Designing a minibinder against a Bacteroidota cupin

The target was a cupin from Bacteroidota, a member of a family known for its small β-barrel fold. The sequence used may represent a single domain of the protein.

Target sequence: MTVTKINIKSTLDSISELWKLKEVGRVNNHRLQMIKLKGEFEMHKHDEGDKLFYVLEGTLFLEFPTKEVEEIKEGECVIVPKSLEQKPFSPDGVSLLILELA

The site combined strands and loops, including target residues E17 to L21 and E40 to H44, where aromatic and charged side chains lay together. The starting binder was a helical protein of 91 residues.

Starting binder: MTLLEELQEVFREVSRVVRKYIKTEEERKTYEEVRSEIMGFSDDATESELIEGLLKFMAFVRKLVDRSPEVKEKYELLARFRRELFPDYQV

A model of the two together, with the target as the first chain:
Amino acid sequence: MTVTKINIKSTLDSISELWKLKEVGRVNNHRLQMIKLKGEFEMHKHDEGDKLFYVLEGTLFLEFPTKEVEEIKEGECVIVPKSLEQKPFSPDGVSLLILELA
Amino acid sequence: MTLLEELQEVFREVSRVVRKYIKTEEERKTYEEVRSEIMGFSDDATESELIEGLLKFMAFVRKLVDRSPEVKEKYELLARFRRELFPDYQV
Repeated sequence: MTVTKINIKSTLDSISELWKLKEVGRVNNHRLQMIKLKGEFEMHKHDEGDKLFYVLEGTLFLEFPTKEVEEIKEGECVIVPKSLEQKPFSPDGVSLLILELA
Repeated sequence: MTLLEELQEVFREVSRVVRKYIKTEEERKTYEEVRSEIMGFSDDATESELIEGLLKFMAFVRKLVDRSPEVKEKYELLARFRRELFPDYQV
């Protein structure tokens, strides 16, 4: 039995494309993923389960249907409940660690 | 049909309707920037480049959805296109 060690810094440096999810590990029935994004995604929801976003670099914004915006800064995380609509965006760019059901 | 050809085709289809509802110089400028990007992709554009262009177009169209049910319908078409043709890009 061995442990899995992930060097987050070096793995993030290896990501050259925006919006492309990179799976970096599994924890039980969850996948651990990394992504760089800039701009905005569509308003959407995750019906399969809760989704955790941890901000590695930059700032993530979540806009809700109410037009309220939550700001998640470097070193913070947000847990988006199953089926909650939100629009993720980052005008200046953000790097994320993501945990969700596989 | 290639993913690039499908993107350019849906762009043209949606644009034909949505252009009727562009009202400001800023909106016109944003539309032309997105059009130039999407229609200017070469055959070697990566999937990530293609979805980046699609997401920019969707963001533009979304700003206009309240102007007509036609625009809202075209935004929903783009969302289905993104889900079906770019399924691995769900954030």

On binder helix 3, E52 and L55 lay against target W19, with L55 also meeting target F41. Binder R82, on helix 4, formed a salt bridge with target E42, and the binder's tail ended at V91, whose backbone hydrogen-bonded to target H44, H46 and K51. Every structure and binding effect described here was predicted by computation, not measured. All mutations were in the binder, and each variant was made from the current lead, initially the starting design.

1. A59Y enlarged a helix 3 alanine that rested against target E40, and Y75F removed the hydroxyl from a helix 4 tyrosine that grazed target E42 and M43. Predicted binding was greatly reduced. No reliable bound arrangement emerged, so crowding by the new tyrosine was only one possible explanation.

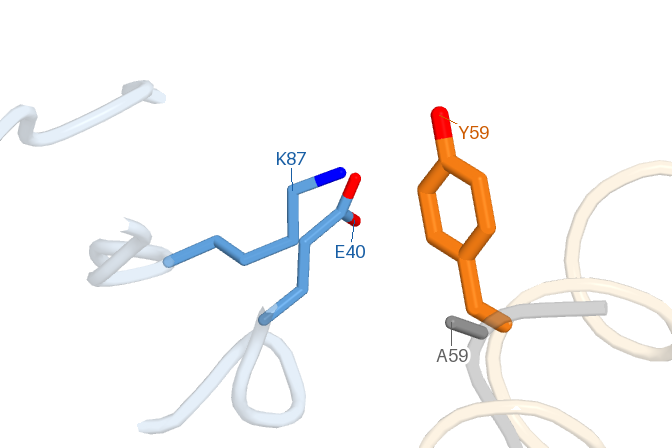
A59Y beside target E40 and K87, with the old side chain in gray, the new one in orange and target residues in blue. These views use one predicted model apiece and draw its polar contacts as dashes; the text counts only contacts that most of the models share.

2. E52Q neutralized the helix 3 glutamate lying against target W19, A79L enlarged a helix 4 residue that skimmed target E42, and Q90F replaced a tail residue whose backbone hydrogen-bonded to target K51. Predicted affinity fell sharply. The binder could not be placed with confidence, and no single mutation could be blamed.

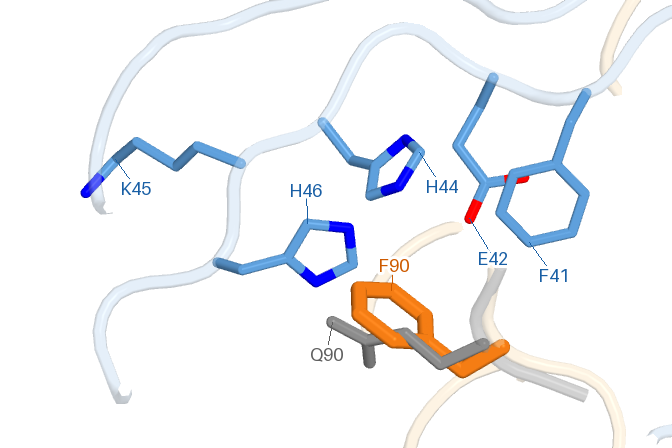
Q90F with target F41, E42, H44, K45 and H46.

3. This variant combined I51N and R62E on helix 3 with D88Y in the tail. Binder I51 and D88 had brushed target W19 and L21, respectively, while R62 sat near the like charges of target K67 and K87. The modelled interaction became much weaker, leaving no dependable complex. Reversing a charge can relieve repulsion, but any such benefit was apparently outweighed.

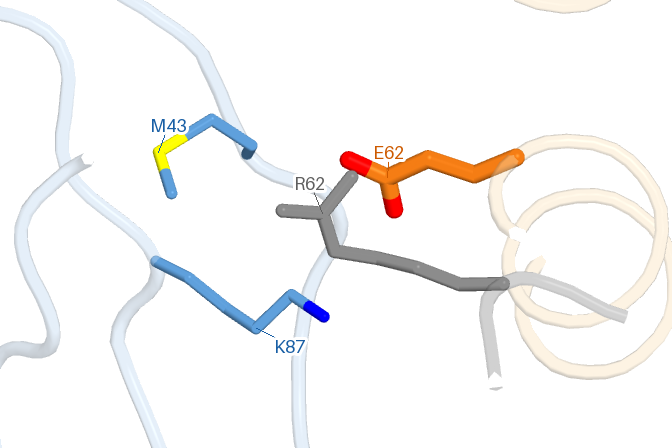
R62E with target M43 and K87.

4. E52K reversed a charge beside target W19, R82N replaced the arginine that met target F41 and paired with target E42, and Y89I removed a tail ring lying against target W19 and K20. The combination was predicted to be very harmful. Its binding geometry was unresolved, though losing both a salt bridge and an aromatic surface was a plausible cause.

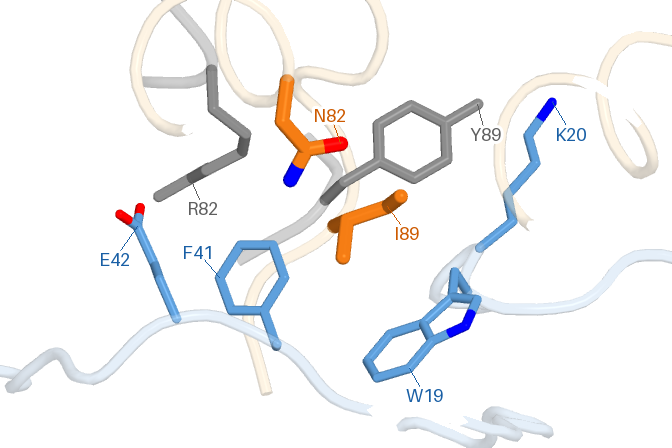
Y89I and R82N with target W19, K20, F41 and E42.

5. E52L and L55Y changed neighbors on one face of helix 3, both touching target W19 and the latter also target F41. Predicted affinity dropped steeply, and no trustworthy placement was found. Tyrosine may have fitted poorly between the helix and the target's rings, but its effect could not be separated from that of E52L.

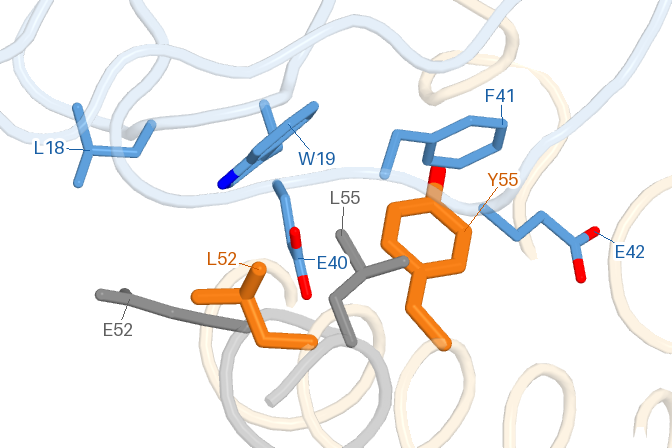
L55Y and E52L with target L18, W19, E40, F41 and E42.

6. S48N lengthened a serine near the start of helix 3 that leaned on target E17. Predicted binding was essentially unchanged, and the mutation was not kept. The asparagine retained that contact and hydrogen-bonded to the backbone of target L18, while binder R62 gained a salt bridge with target E63. Exposed polar bonds compete with water, which may explain the small return.

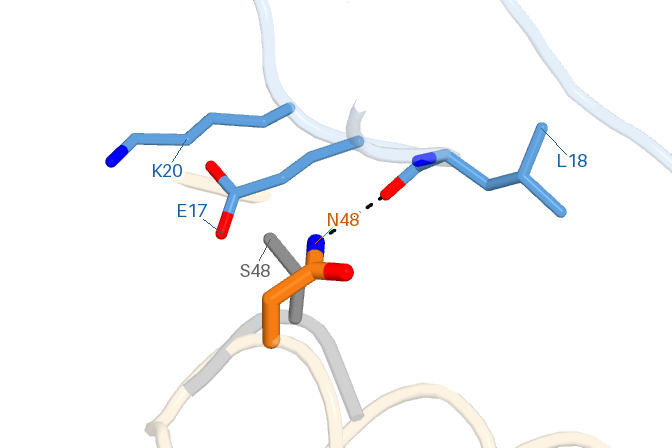
S48N with target E17, L18 and K20.

7. T46R replaced a threonine in the loop before helix 3 that hydrogen-bonded to target E17. The mutation was predicted to be harmless but no real help, so the current lead stayed. Arginine lay against target E17 and formed a salt bridge with it, probably trading one polar interaction for another of similar worth.

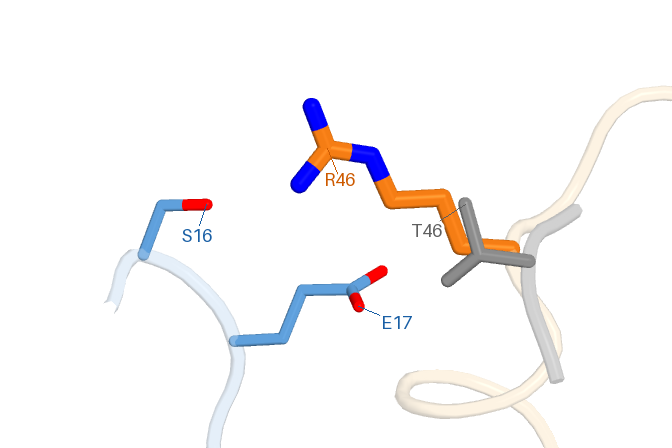
T46R with target S16 and E17.

8. A59H enlarged the alanine beside target E40, and R82Y replaced the arginine that engaged target F41 and E42. The modelled interaction got weaker. Histidine spread over target E40, F41 and E42, hydrogen-bonding to the first through its backbone and also to the last. Tyrosine still touched target F41, but the salt bridge was gone, a loss that may have outweighed the additions.

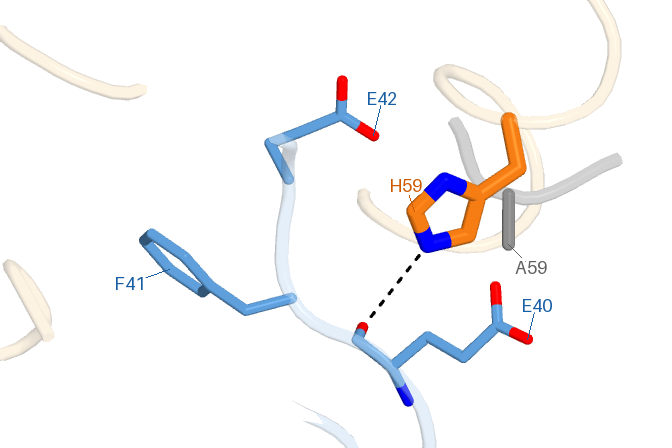
A59H with target E40, F41 and E42.

9. T46Y and S48Y put aromatic rings in place of two small polar residues that both contacted target E17. Predicted binding was reduced. Binder Y48 still rested on that glutamate, but Y46 had no lasting contact with the target. Losing the polar link from position 46, which arginine had preserved, may have contributed.

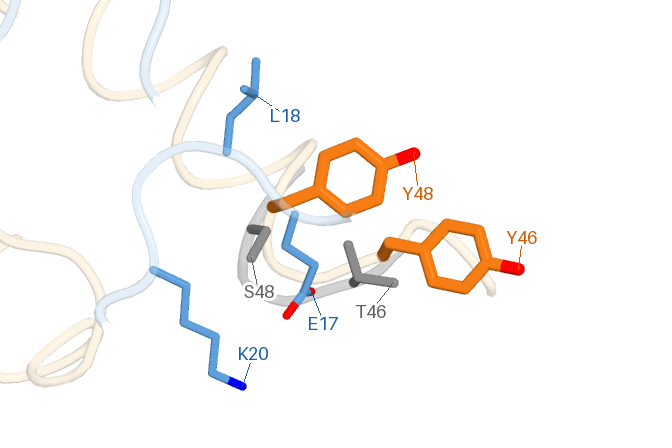
S48Y and T46Y with target E17, L18 and K20.

10. L55A shortened the leucine against target W19 and F41, R82P replaced the partner of target E42, and Y89W enlarged the ring against target W19 and K20. There was a large fall in predicted affinity, with no credible bound structure. Each mutation was suspect, since alanine offers less packing surface, proline disrupts helices and tryptophan needs more room.

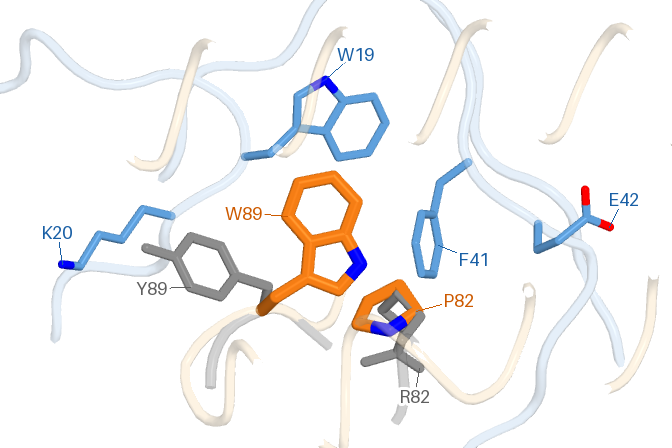
Y89W and R82P with target W19, K20, F41 and E42.

11. V91W enlarged the terminal valine, whose side chain touched target W19 and F41. The mutation was predicted to be harmful. Tryptophan kept the backbone hydrogen bonds, reached into a pocket lined by target L37, F53, L60, L62 and L96, and hydrogen-bonded to target Q86. These contacts did not explain the loss, although accommodating so large a ring may have imposed strain.

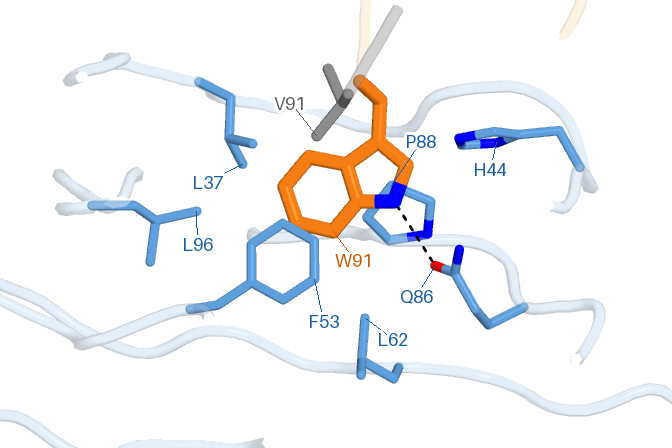
V91W with target L37, H44, F53, L62, Q86, P88 and L96.

12. S48N, at the serine beside target E17, was paired with V91L, at the valine touching target W19 and F41. Predicted binding improved, and this variant became the current lead. Leucine kept the backbone bonds and nestled among target I35, L37, F41, F53 and P88. Binder N48 again bonded to the backbone of target L18, and binder R62 and D66 gained salt bridges with target E63 and K67. Because S48N alone had made little difference, leucine's fit in the hydrophobic pocket was the likelier cause.

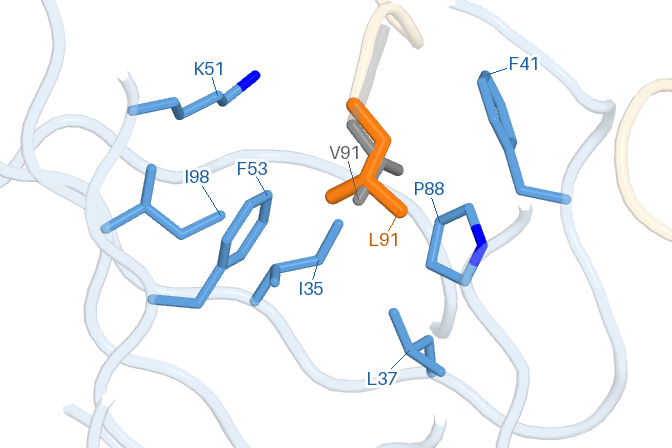
V91L with target I35, L37, F41, K51, F53, P88 and I98.

13. L55F placed a ring where the helix 3 leucine met target W19 and F41. Predicted affinity fell. Phenylalanine kept both partners, but binder Y75 lost its packing against target E42. The patch seemed to prefer leucine's shape to a larger, flat ring.

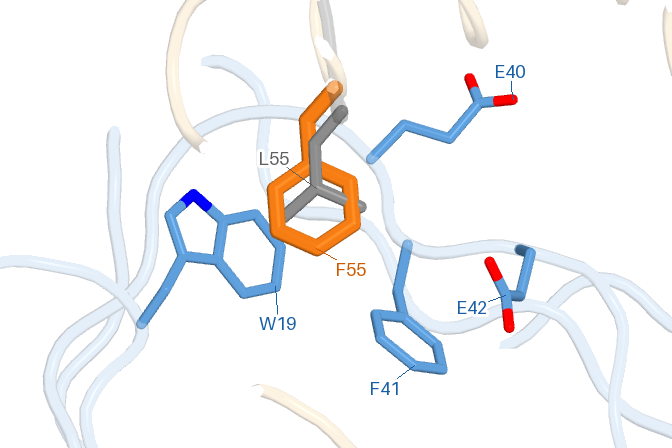
L55F with target W19, E40, F41 and E42.

14. R83E reversed a helix 4 charge at the fringe of target E42, while L91M replaced the leucine in the target's pocket. Together they made the modelled interaction much weaker. Binder E83 had no persistent contact, and methionine kept the backbone bonds and most pocket partners, exchanging target I35 for W19. Either repulsion from target E42 or methionine's greater flexibility could have been responsible.

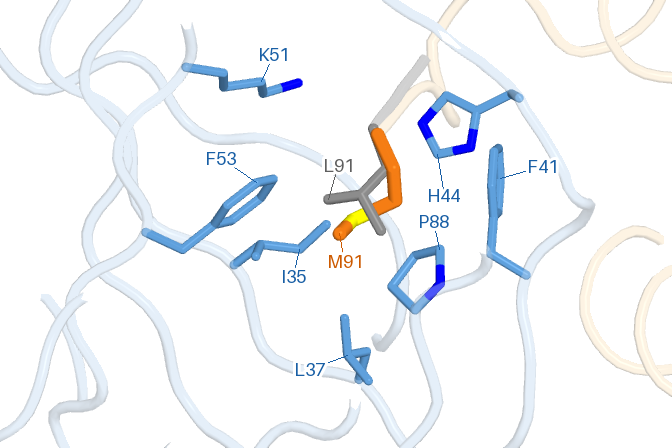
L91M with target I35, L37, F41, H44, K51, F53 and P88.

15. Q90E gave a negative charge to a tail residue that, in the current lead, only brushed target L21, F41, H46 and K51. Predicted affinity rose, and the mutation was carried forward. Glutamate made the same faint contacts and also grazed target H44, hardly enough to explain the gain. Longer-range attraction to target K51 was one possibility.

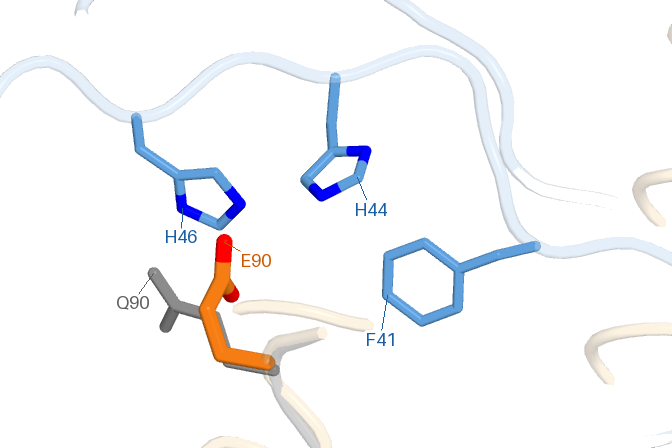
Q90E with target F41, H44 and H46.

16. R62M removed an arginine paired with target E63 but near target K67 and K87. Alongside it, Y75N replaced a tyrosine that lay on target E42 and bonded to the backbone of target M43, and L91A shortened the leucine in the pocket. Predicted binding was severely reduced, and the binder's position became uncertain. Giving up polar links and pocket filling together was probably too costly.

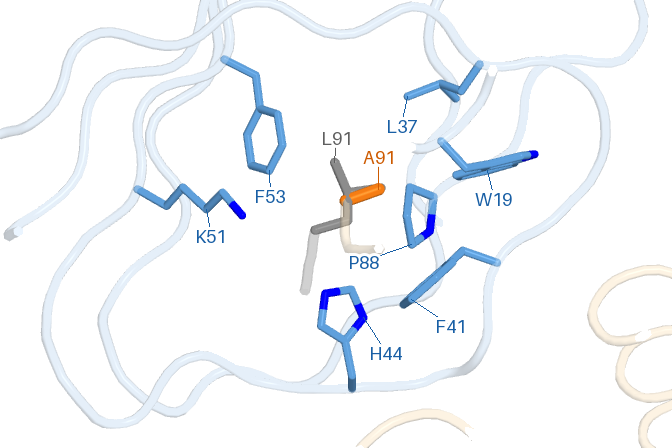
L91A with target W19, L37, F41, H44, K51, F53 and P88.

17. V18A, R35K and I51A altered helices 1, 2 and 3, at positions with no consistent target contact in the current lead. The modelled interaction became much stronger, and all three were kept. None of the new residues steadily touched the target either. Elsewhere, binder E47 gained a salt bridge with target K20, and binder M58 lost contact with target E42. Binder R62 left target E63 and K67 to lie against target E42 and bond to the backbone of target M43. The helices may have settled differently, but no individual mutation could be credited.

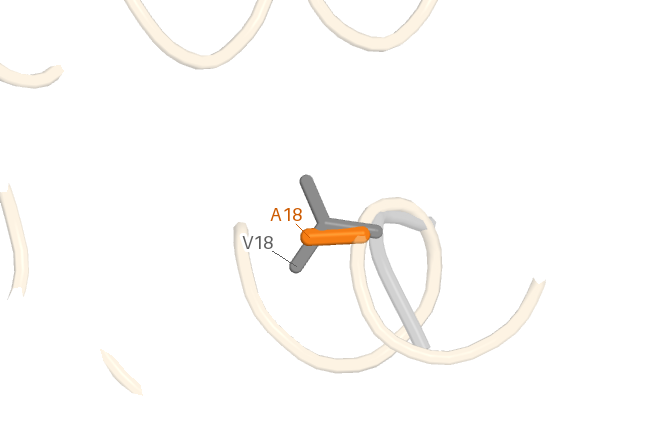
V18A, with the old binder laid onto the new pose and no target residue close enough to be drawn.

18. L91V restored the original valine in place of a leucine that now touched target F41 and P88. The reversal was predicted to be harmful. Valine lay against target W19 and F41 and kept the backbone bonds to target H44 and H46, but lost the one to target K51. This isolated leucine's contribution and suggested that its extra reach seated the terminus better.

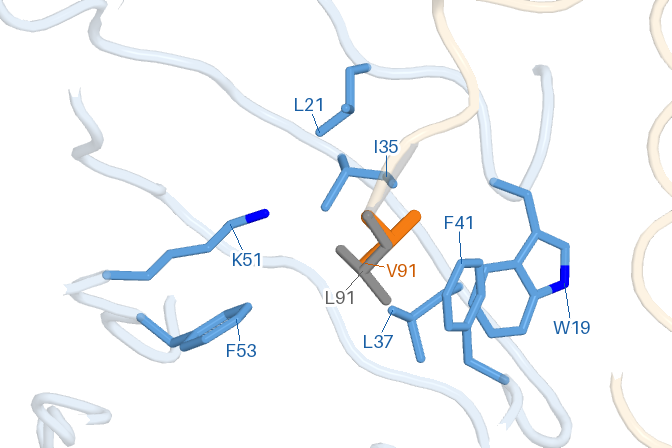
L91V with target W19, L21, I35, L37, F41, K51 and F53.

19. Y89W enlarged the tail tyrosine resting on target W19 and K20. Predicted affinity plunged, and no convincing complex was obtained. With nothing else changed, the likely cause was tryptophan's different size and shape, or the loss of the hydroxyl.

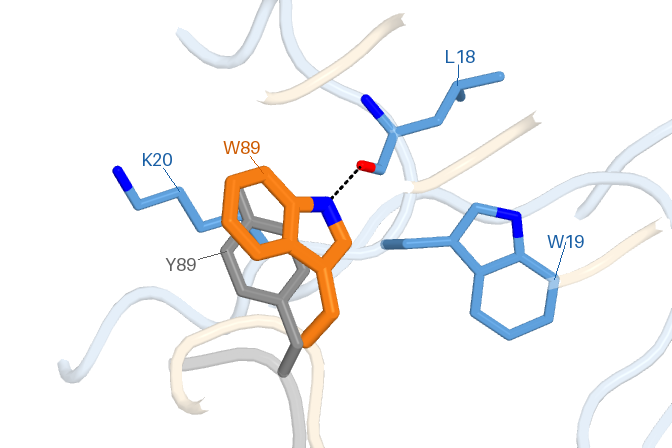
Y89W with target L18, W19 and K20.

The best design overall was variant 17, carrying V18A, R35K, S48N, I51A, Q90E and V91L. Its interface was confidently modelled, and its predicted binding was greatly improved over the start.

Final binder: MTLLEELQEVFREVSRVARKYIKTEEERKTYEEVKSEIMGFSDDATENELAEGLLKFMAFVRKLVDRSPEVKEKYELLARFRRELFPDYEL

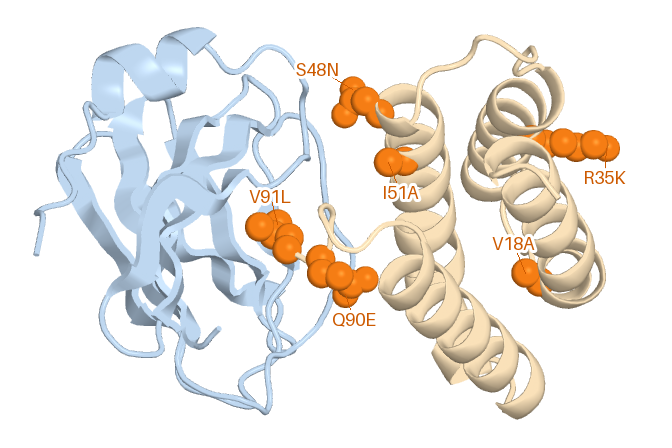
The whole final complex, with the target in pale blue, the binder in pale orange and side chains that differ from the start as orange spheres.

The predictions favored a binder that covered target W19 and F41 with well-matched side chains and anchored its terminal backbone on target H44, H46 and K51. Leucine did best at binder position 91, where valine seemed too short and tryptophan too bulky. Leucine was also preferred at position 55 and tyrosine at 89, with glutamate better than glutamine at 90.

Around this center, the favored design paired binder R82 with target E42, binder E47 with target K20, binder R62 with target E85 and binder K63 with target E40. It also kept binder E52 against target W19, a small A59 against target E40 and Y75 bonded to target E42, although none of these was tested alone. The combination of A18, K35 and A51 was favored without steady target contact. The predictions argued against larger rings at binder positions 55, 89 and 91 and, less directly, against giving up R82, even when a variant offered new contacts in exchange.